Target, (p)ppGpp synthetase I SpoT/RelA, possibly one domain of it: MLISKAKQFAQHIHANQQDKAGQPYVNHLAFVAGLLANENDDVIATAWLHDSVEDTEVSLNDISELFGSVIADSVNAITKRQGESYQDYLLRVKSNEIARKVKIADLTHNMDLSRLAKVTEKDLVRQQKYQQAKLFLLT
Starting binder, a nanobody of 114 residues: QVQLVETGGGLVQPGGSLRLSCTASGFTVSNKIMTWYRQAPGKQRELVAVIWPEDDDTNYTDSVRGRFTISRDNTKNMVYLQMNSLKPEDTAVYYCNVLGRKSWGQGTQVTVSS

A model of the two together, with the target as the first chain:
Amino acid sequence: MLISKAKQFAQHIHANQQDKAGQPYVNHLAFVAGLLANENDDVIATAWLHDSVEDTEVSLNDISELFGSVIADSVNAITKRQGESYQDYLLRVKSNEIARKVKIADLTHNMDLSRLAKVTEKDLVRQQKYQQAKLFLLT
Amino acid sequence: QVQLVETGGGLVQPGGSLRLSCTASGFTVSNKIMTWYRQAPGKQRELVAVIWPEDDDTNYTDSVRGRFTISRDNTKNMVYLQMNSLKPEDTAVYYCNVLGRKSWGQGTQVTVSS
Repeated sequence: MLISKAKQFAQHIHANQQDKAGQPYVNHLAFVAGLLANENDDVIATAWLHDSVEDTEVSLNDISELFGSVIADSVNAITKRQGESYQDYLLRVKSNEIARKVKIADLTHNMDLSRLAKVTEKDLVRQQKYQQAKLFLLT
Repeated sequence: QVQLVETGGGLVQPGGSLRLSCTASGFTVSNKIMTWYRQAPGKQRELVAVIWPEDDDTNYTDSVRGRFTISRDNTKNMVYLQMNSLKPEDTAVYYCNVLGRKSWGQGTQVTVSS
């Protein structure tokens, strides 16, 4: 019920969104959720929802009403804020255990350069940034 | 052209009932997550009710649960909000929307006053 609703929600709100490789964005969300398949339902649901506030008009209050405060707090922690340094963002993510687990999985998928038809110098720099972020969250 | 028009608001006494209607054009309501929001003066717009497309399951904010019912009529491409046992705190402009859509209609005013 919880996971199927989170999946349905994400499929709906991200329906027209593409990832960096030009594929449906929901494929990224499904991959991240799949990496977390052995975690509890709150973690898996958060994986489906983790970009909903960042990328769409959905508010944290909407998430709280539909999925409860635990998931809403986790989505809040993983949602980067305007003007926030990357280091401050990662500190907030690390402080929420659900957000931490989801962000590690998110970074793992985003670091996979084999998804891109053509790898640029910018892509290599970004991969290094993501590797450092992942190491930080694992400590 | 996606358009949603809310109707059915009005002035009603506490304990009364109203039925709001939402007429959709430019898309089919049957496969969308359809919502009602409301906005009271000086407050943020808040989610009131949701109807899910696959099983017609519903969600409600706590303050309206048991009093309000969201439904849809796929043959008329319409969404409804049946509001019973209305209270003064239900006074607001009510908006119908597709979940996540940033454009809003004019809404329909509901005023609950003794």

Enzymes of this family manage (p)ppGpp, a bacterial stress signal. The site on the target is built mostly from two helical stretches. One carries Lys5, Gln8, Phe9, Gln11, His12 and Ile13; the other carries Asn61, Asp62, Glu65, Leu66 and Phe67. Loop residues Ala15, Thr56, Glu57 and Val58 complete it. The surface therefore mixes greasy patches (Phe9, Leu66) with charges of both signs.

In the starting model, the binder's CDR2 covers Lys5, Gln8, Phe9 and Leu66, with Trp52 at its center. CDR1 rests on His12, and CDR3 reaches Phe9, His12 and Glu57. Framework residues Tyr37 and Thr61 hydrogen-bond to Asp62 and Glu65.

All the structures and binding effects described here are computed predictions, not measurements. Numbering simply counts along each chain, without an antibody scheme. Each step mutates the template, meaning the best design so far.

## Step 1: binder positions 53 and 98

What happens with tyrosine in place of Pro53 and asparagine in place of Val98? Pro53, in CDR2, packs against the target's Gln8. Val98, in CDR3, makes only slight contact with His12.

Together, the mutations are expected to enhance affinity, and both enter the template. Tyr53 still packs on Gln8 and adds a hydrogen bond to it from its backbone, while Asn98 hydrogen-bonds to His12. Nearby, Ile33 gains Phe9 and a backbone hydrogen bond to His12, and Trp52 gains Leu66, though Asp55 loses its salt bridge with Lys5. Asparagine's polar side chain probably suits His12 better than valine's, but the pair shares the credit.

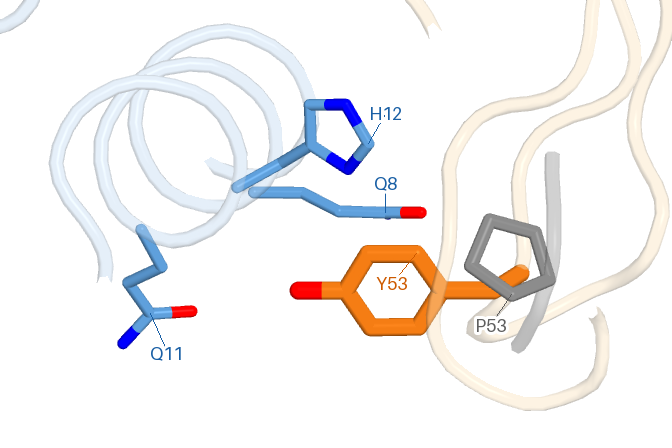
Tyrosine in place of Pro53 (old side chain gray, new one orange), near target residues Gln8, Gln11 and His12 (blue). These views use one predicted model apiece and draw its polar contacts as dashes; some don't hold up in repeat predictions, and the text doesn't count them.

## Step 2: binder positions 29 and 53

Can position 53 do its work without an aromatic ring? Here valine replaces Tyr53, and isoleucine replaces Val29. Tyr53 packs on Gln8 and holds it through a backbone hydrogen bond; Val29, in CDR1, has no lasting contact with the target.

This pair is expected to reduce affinity strongly, so the template stands. Ile29 still touches nothing, and Val53 loses both links to Gln8. Trp52 also lets go of Phe9 and Phe67, and Glu54 loses its backbone hydrogen bond to Gln8. The smaller valine may simply offer too little surface here, although the two mutations are not separated.

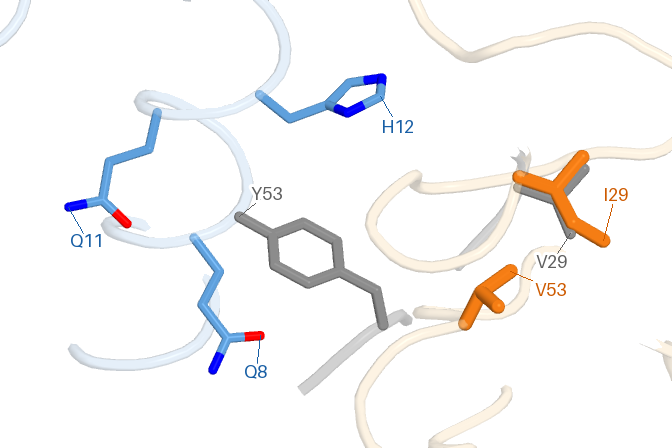
Valine in place of Tyr53, with isoleucine in place of Val29, near target residues Gln8, Gln11 and His12.

## Step 3: binder position 50

Would a big aromatic side chain cover Leu66 better than a small one? The mutation is tyrosine in place of Val50, a CDR2 residue that packs on the target's Leu66.

Affinity is expected to fall sharply, and Val50 stays. Tyr50 does pack on Leu66, and new hydrogen bonds appear: the Tyr53 side chain to Gln11 and the backbone of Gln8, and Asn59 to Lys5. But Leu47 and Asn59 lose Leu66, and Tyr37 no longer packs on Asp62. The likely problem is bulk, which crowds out neighbors that shared the greasy patch.

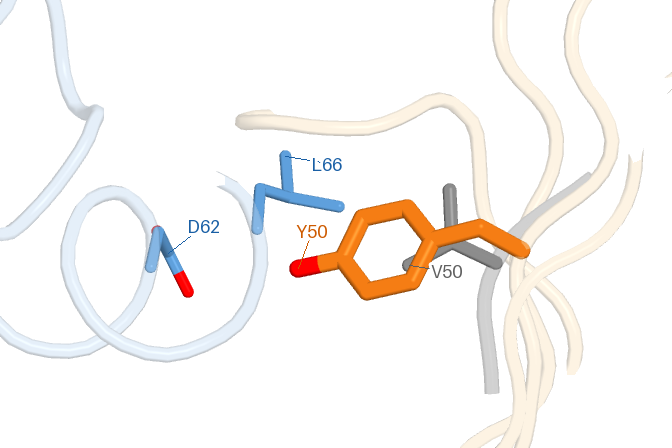
Tyrosine in place of Val50, near target residues Asp62 and Leu66.

## Step 4: binder position 98

How much does the side chain at position 98 matter by itself? Glycine in place of Asn98 removes it, and with it the group that hydrogen-bonds to His12.

The mutation is expected to reduce affinity, plainly though not drastically, and the template keeps Asn98. Gly98 has only a faint contact with His12, and Tyr37 stops packing on Asp62. With nothing else mutated, this suggests that the polar side chain of asparagine earns its place.

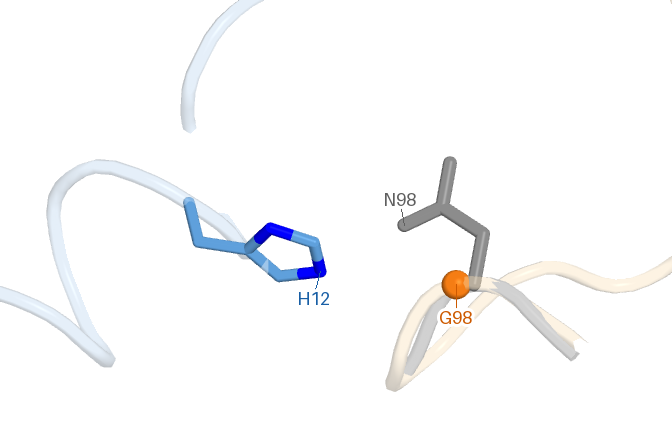
Glycine in place of Asn98, near target residue His12.

## Step 5: binder position 50

Size has been tried at position 50, so what about charge? Aspartate in place of Val50 puts a negative group where valine packs on Leu66.

A strong reduction in affinity is expected, and the template is unchanged. The model gives no reliable placement for this variant, so its new contacts cannot be read. A charged side chain facing a greasy leucine is a plausible cause.

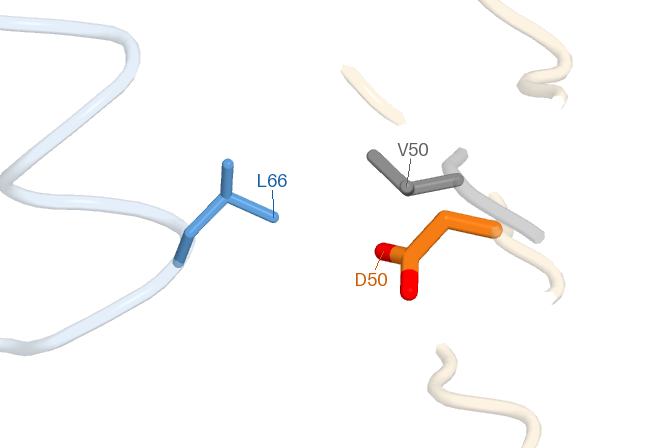
Aspartate in place of Val50, near target residue Leu66.

## Step 6: binder positions 33 and 100

Can a flexible side chain stand in for a branched one in CDR1? Methionine replaces Ile33, which packs on Phe9 and His12 and makes a backbone hydrogen bond to His12. In the same step, serine replaces Gly100, a CDR3 residue lightly touching Ile13, Glu57 and Val58.

The two mutations are expected to reduce affinity strongly, and neither is kept. Met33 still packs on Phe9 and His12 but loses the backbone hydrogen bond, and Ser100 only grazes His12. Leu99 loses its backbone hydrogen bond to His12 while Asn98 gains one, and Asn59 leaves Leu66. The differing shape of methionine may disturb the fit, but serine could be equally responsible.

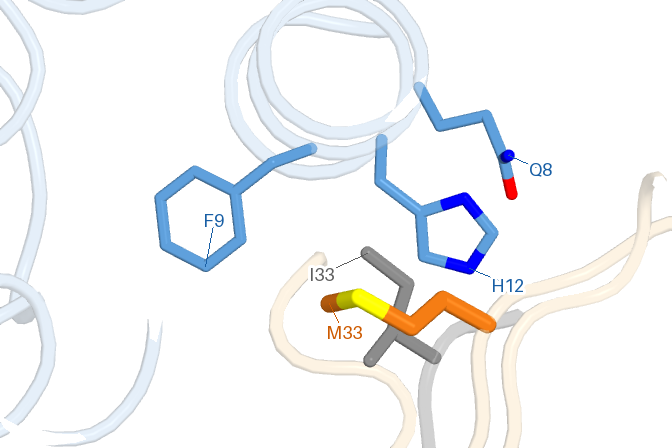
Methionine in place of Ile33, near target residues Gln8, Phe9 and His12.

## Step 7: binder position 99

Does the same kind of swap behave alike in CDR3? Methionine takes the place of Leu99, which packs on Phe9 and makes a backbone hydrogen bond to His12.

This mutation is expected to enhance affinity, and Met99 joins the template. It keeps both of the old contacts and also packs on Asp62. Beside it, Gly100 forms a backbone-to-backbone hydrogen bond with Glu57, and the Arg101 side chain hydrogen-bonds to the backbones of His12 and Ile13; Trp52 gives up Phe67. Methionine's longer, unbranched side chain probably reaches farther while staying greasy enough for Phe9.

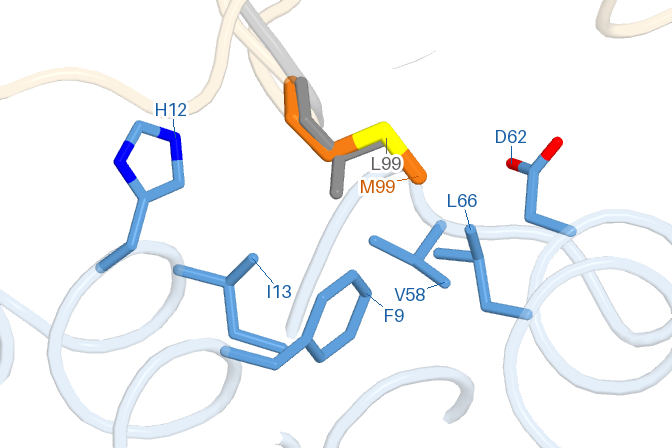
Methionine in place of Leu99, near target residues Phe9, His12, Ile13, Val58, Asp62 and Leu66.

## Step 8: binder position 32

Does His12 need a lysine beside it? Asparagine in place of Lys32, in CDR1, removes a positive charge from a residue that packs on His12.

Affinity is expected to stay about the same, so the template remains as it is. Asn32 packs on His12 and hydrogen-bonds to it as well, but Arg101 loses its hydrogen bond to the backbone of Ile13. One gain and one loss may roughly cancel.

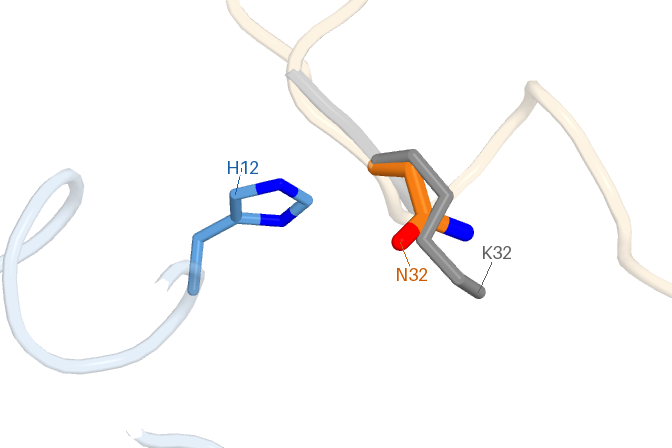
Asparagine in place of Lys32, near target residue His12.

## Step 9: binder position 102

Is the charge at position 102 also dispensable? Glutamine in place of Lys102 keeps a long polar side chain but drops the positive charge. Lys102, in CDR3, packs on the target's Glu57.

The prediction is a strong reduction in affinity, and Lys102 stays. Gln102 packs on Glu57 and even hydrogen-bonds to it, and Trp52 regains Phe67. Yet Met99 loses Asp62, Gly100 loses its hydrogen bond with Glu57, and Arg101 loses the one to His12's backbone. A positive charge near the negative Glu57 is probably worth more than the new hydrogen bond.

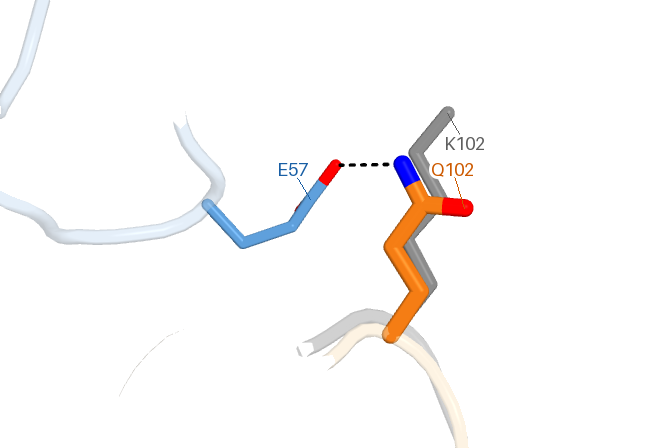
Glutamine in place of Lys102, near target residue Glu57.

## Step 10: binder positions 53 and 100

How does valine at position 53 fare in the newer template? It replaces Tyr53, which packs on Gln8 and hydrogen-bonds to it through its backbone. Serine also replaces Gly100, whose backbone pairs with that of Glu57.

Together they are expected to reduce affinity strongly, and both are dropped. This time Val53 keeps its contacts with Gln8, but Ser100 has no lasting contact. Backbone hydrogen bonds from Ile33 to His12 and from Glu54 to Gln8 vanish, as does Tyr37's packing on Asp62. Trp52 regains Phe67, Asn59 hydrogen-bonds to Lys5, and Asn98 adds a backbone hydrogen bond to His12. The loss of the tyrosine ring may contribute, but the blame cannot be divided.

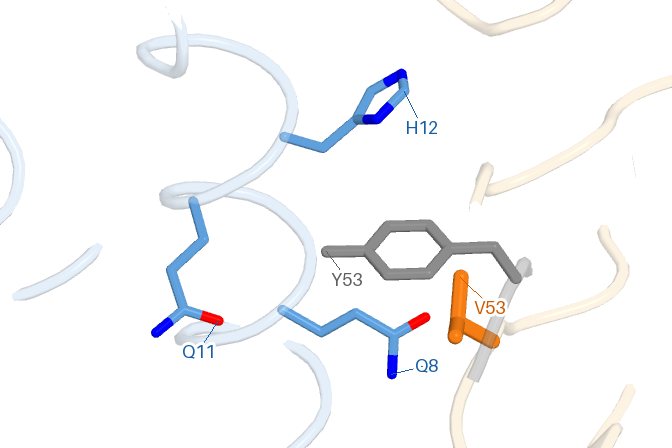
Valine in place of Tyr53, near target residues Gln8, Gln11 and His12.

## Step 11: binder positions 50 and 99

What if position 50 grows by only a little? Isoleucine replaces Val50, which packs on Leu66, while leucine returns in place of Met99, which packs on Phe9 and Asp62 and makes a backbone hydrogen bond to His12.

A large drop in affinity is expected, leaving the template untouched. Ile50 still covers Leu66. Leu99 keeps Phe9 and the backbone hydrogen bond, trading Asp62 for Ile13, and Ile33 gains Gln8. However, the hydrogen bonds of Gly100 to Glu57 and of Arg101 to His12 and Ile13 disappear. Leucine's shorter reach may explain part of this; isoleucine's share stays unknown.

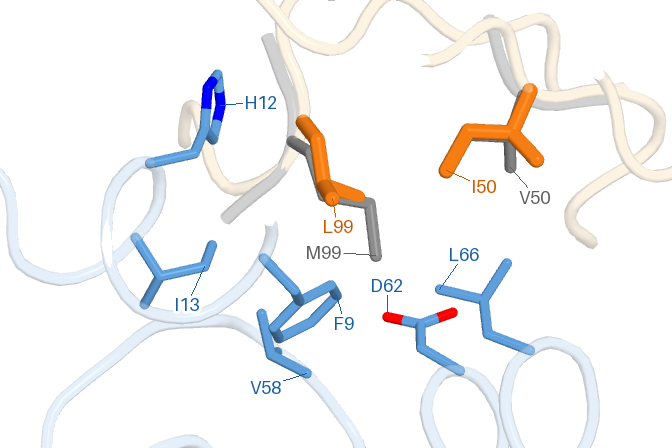
Leucine in place of Met99 and isoleucine in place of Val50, near target residues Phe9, His12, Ile13, Val58, Asp62 and Leu66.

## Step 12: binder position 33

Does position 33 need a greasy side chain at all? Serine in place of Ile33 is small and polar, whereas isoleucine packs on Phe9 and His12 and adds a backbone hydrogen bond to His12.

The mutation is expected to reduce affinity strongly, and Ile33 remains. No trustworthy pose emerges, so there are no new contacts to compare. Serine probably offers too little greasy surface to Phe9.

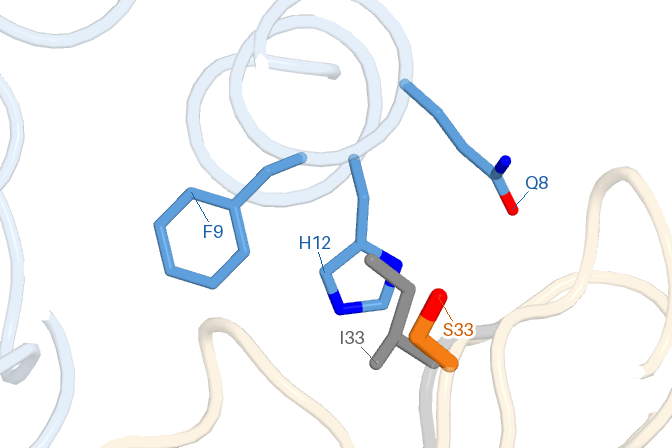
Serine in place of Ile33, laid onto the earlier design's pose, near target residues Gln8, Phe9 and His12.

## Step 13: binder positions 54 and 100

Could a second tyrosine in CDR2 help hold Gln8? Tyrosine replaces Glu54, which packs on Gln8 and hydrogen-bonds to it through its backbone. Asparagine replaces Gly100, which shares a backbone hydrogen bond with Glu57.

Affinity is expected to fall strongly, and the template holds. Neither new residue can be placed with confidence, so the contacts do not explain the result or show which mutation matters more.

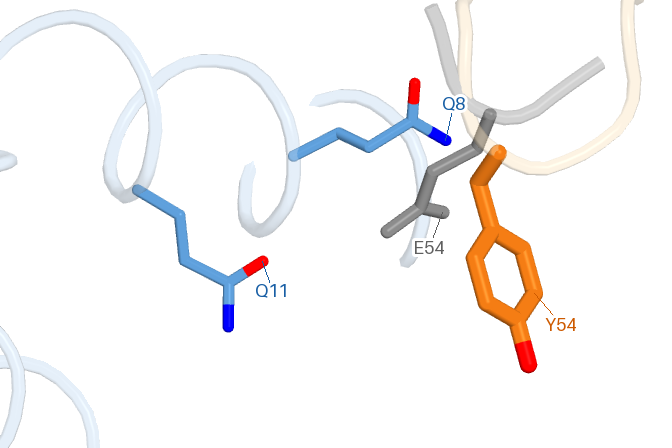
Tyrosine in place of Glu54, near target residues Gln8 and Gln11.

## Step 14: binder positions 100 and 101

Can CDR3 tolerate a smaller change at position 100, alongside a different positive residue at 101? Alanine replaces Gly100, which hydrogen-bonds with Glu57 through its backbone. Lysine replaces Arg101, whose side chain hydrogen-bonds to the backbones of His12 and Ile13.

Little change in affinity is expected, and the template is retained. Ala100 has only light contacts, but Lys101 forms a salt bridge with Asp62, packs on Glu57 and hydrogen-bonds to its backbone. Trp52 regains Phe67, and Tyr53's side chain hydrogen-bonds to Gln8's backbone. Against that, Asn98 packs on His12 but loses its hydrogen bond, Thr61 loses Glu65, and Tyr37 no longer packs on Asp62. Keeping a positive charge near Asp62 and Glu57 probably helps offset the losses.

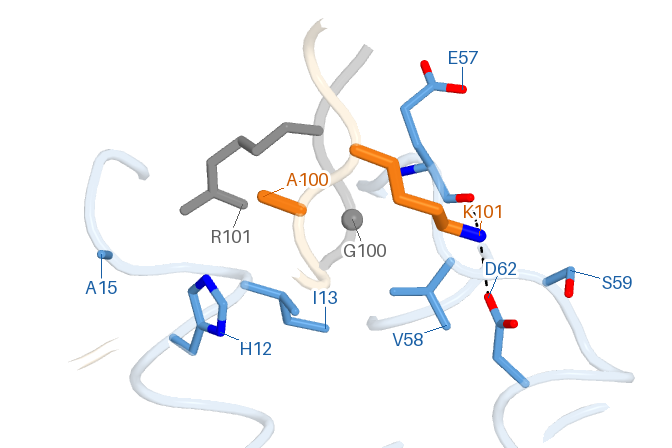
Lysine in place of Arg101 and alanine in place of Gly100, near target residues His12, Ile13, Ala15, Glu57, Val58, Ser59 and Asp62.

## Step 15: binder positions 57 and 59

Would more negative charge in CDR2 grip Lys5 better? Glutamate replaces Asp57, which packs on Lys5 and forms a salt bridge with it. Aspartate replaces Asn59, which packs on Leu66.

The pair is expected to reduce affinity strongly, and the template keeps both original residues. The binder's new Glu57 preserves the salt bridge, and Asp59 adds another to Lys5, but Asp59 abandons Leu66. In CDR3, Gly100 loses its hydrogen bond with the target's Glu57, and Arg101 loses Ile13. A charge beside greasy Leu66 may cost more than a second salt bridge returns, though the lengthened side chain at 57 could also matter.

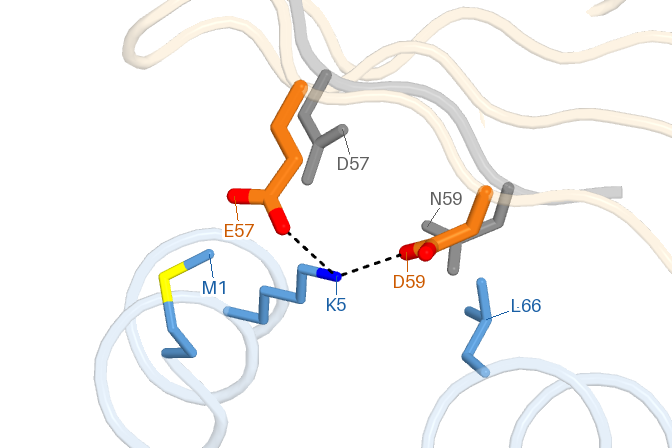
Glutamate in place of Asp57 and aspartate in place of Asn59, near target residues Met1, Lys5 and Leu66.

## Step 16: binder position 52

Is any aromatic ring enough at the center of CDR2? Tyrosine in place of Trp52 tests a residue that packs on Lys5, Gln8, Phe9 and Leu66.

Affinity is expected to drop strongly, and Trp52 stays. Tyr52 touches Lys5 and Gln8 but neither Phe9 nor Leu66. Ile33 gains Gln8, while Asn59 loses Leu66 and Gly100 its hydrogen bond with Glu57. The smaller, more polar tyrosine probably cannot cover both greasy residues.

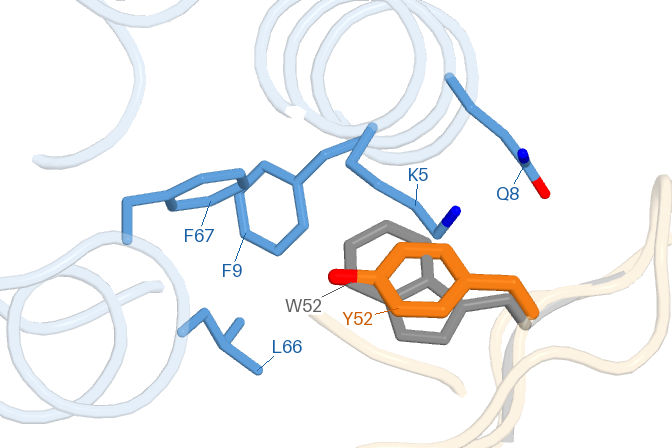
Tyrosine in place of Trp52, near target residues Lys5, Gln8, Phe9, Leu66 and Phe67.

## The best design and what this target wants

The best design is the template set in step 7, carrying Tyr53, Asn98 and Met99. Compared with the starting nanobody, it is expected to enhance affinity strongly, though its modelled interface deserves only moderate confidence.

Best design: QVQLVETGGGLVQPGGSLRLSCTASGFTVSNKIMTWYRQAPGKQRELVAVIWYEDDDTNYTDSVRGRFTISRDNTKNMVYLQMNSLKPEDTAVYYCNNMGRKSWGQGTQVTVSS

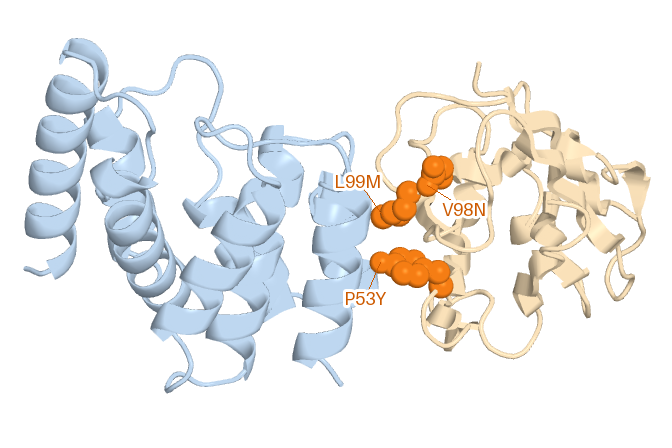
The whole complex, with the target pale blue, the binder pale orange and the side chains that differ from the start shown as orange spheres.

The predictions favor a greasy core. Trp52 should stay tryptophan, to span Phe9 and Leu66, and position 50 should stay a compact valine: tyrosine and aspartate both fail there in the models, while isoleucine is tested only alongside another mutation. Ile33 suits Phe9 and His12; serine is a poor substitute, and methionine is doubtful. At position 99, a long, flexible methionine is preferred over leucine.

Around that core, polarity should match the target. Asparagine at 98 suits His12. A positive charge at 102 suits Glu57, and position 101 appears to accept arginine or lysine. Position 32 is tolerant. Asp57 pairs with Lys5, and Asn59 is best left uncharged beside Leu66, though those two are tested only together.

Some lessons stay tentative. Tyr53 looks better than valine in two mixed steps, and Glu54 and Gly100 are safest left alone, although alanine at 100 appears tolerable alongside Lys101. Above all, avoid bulk or charge against Leu66, and do not count hydrogen bonds alone: several variants gain them and are still expected to bind less well.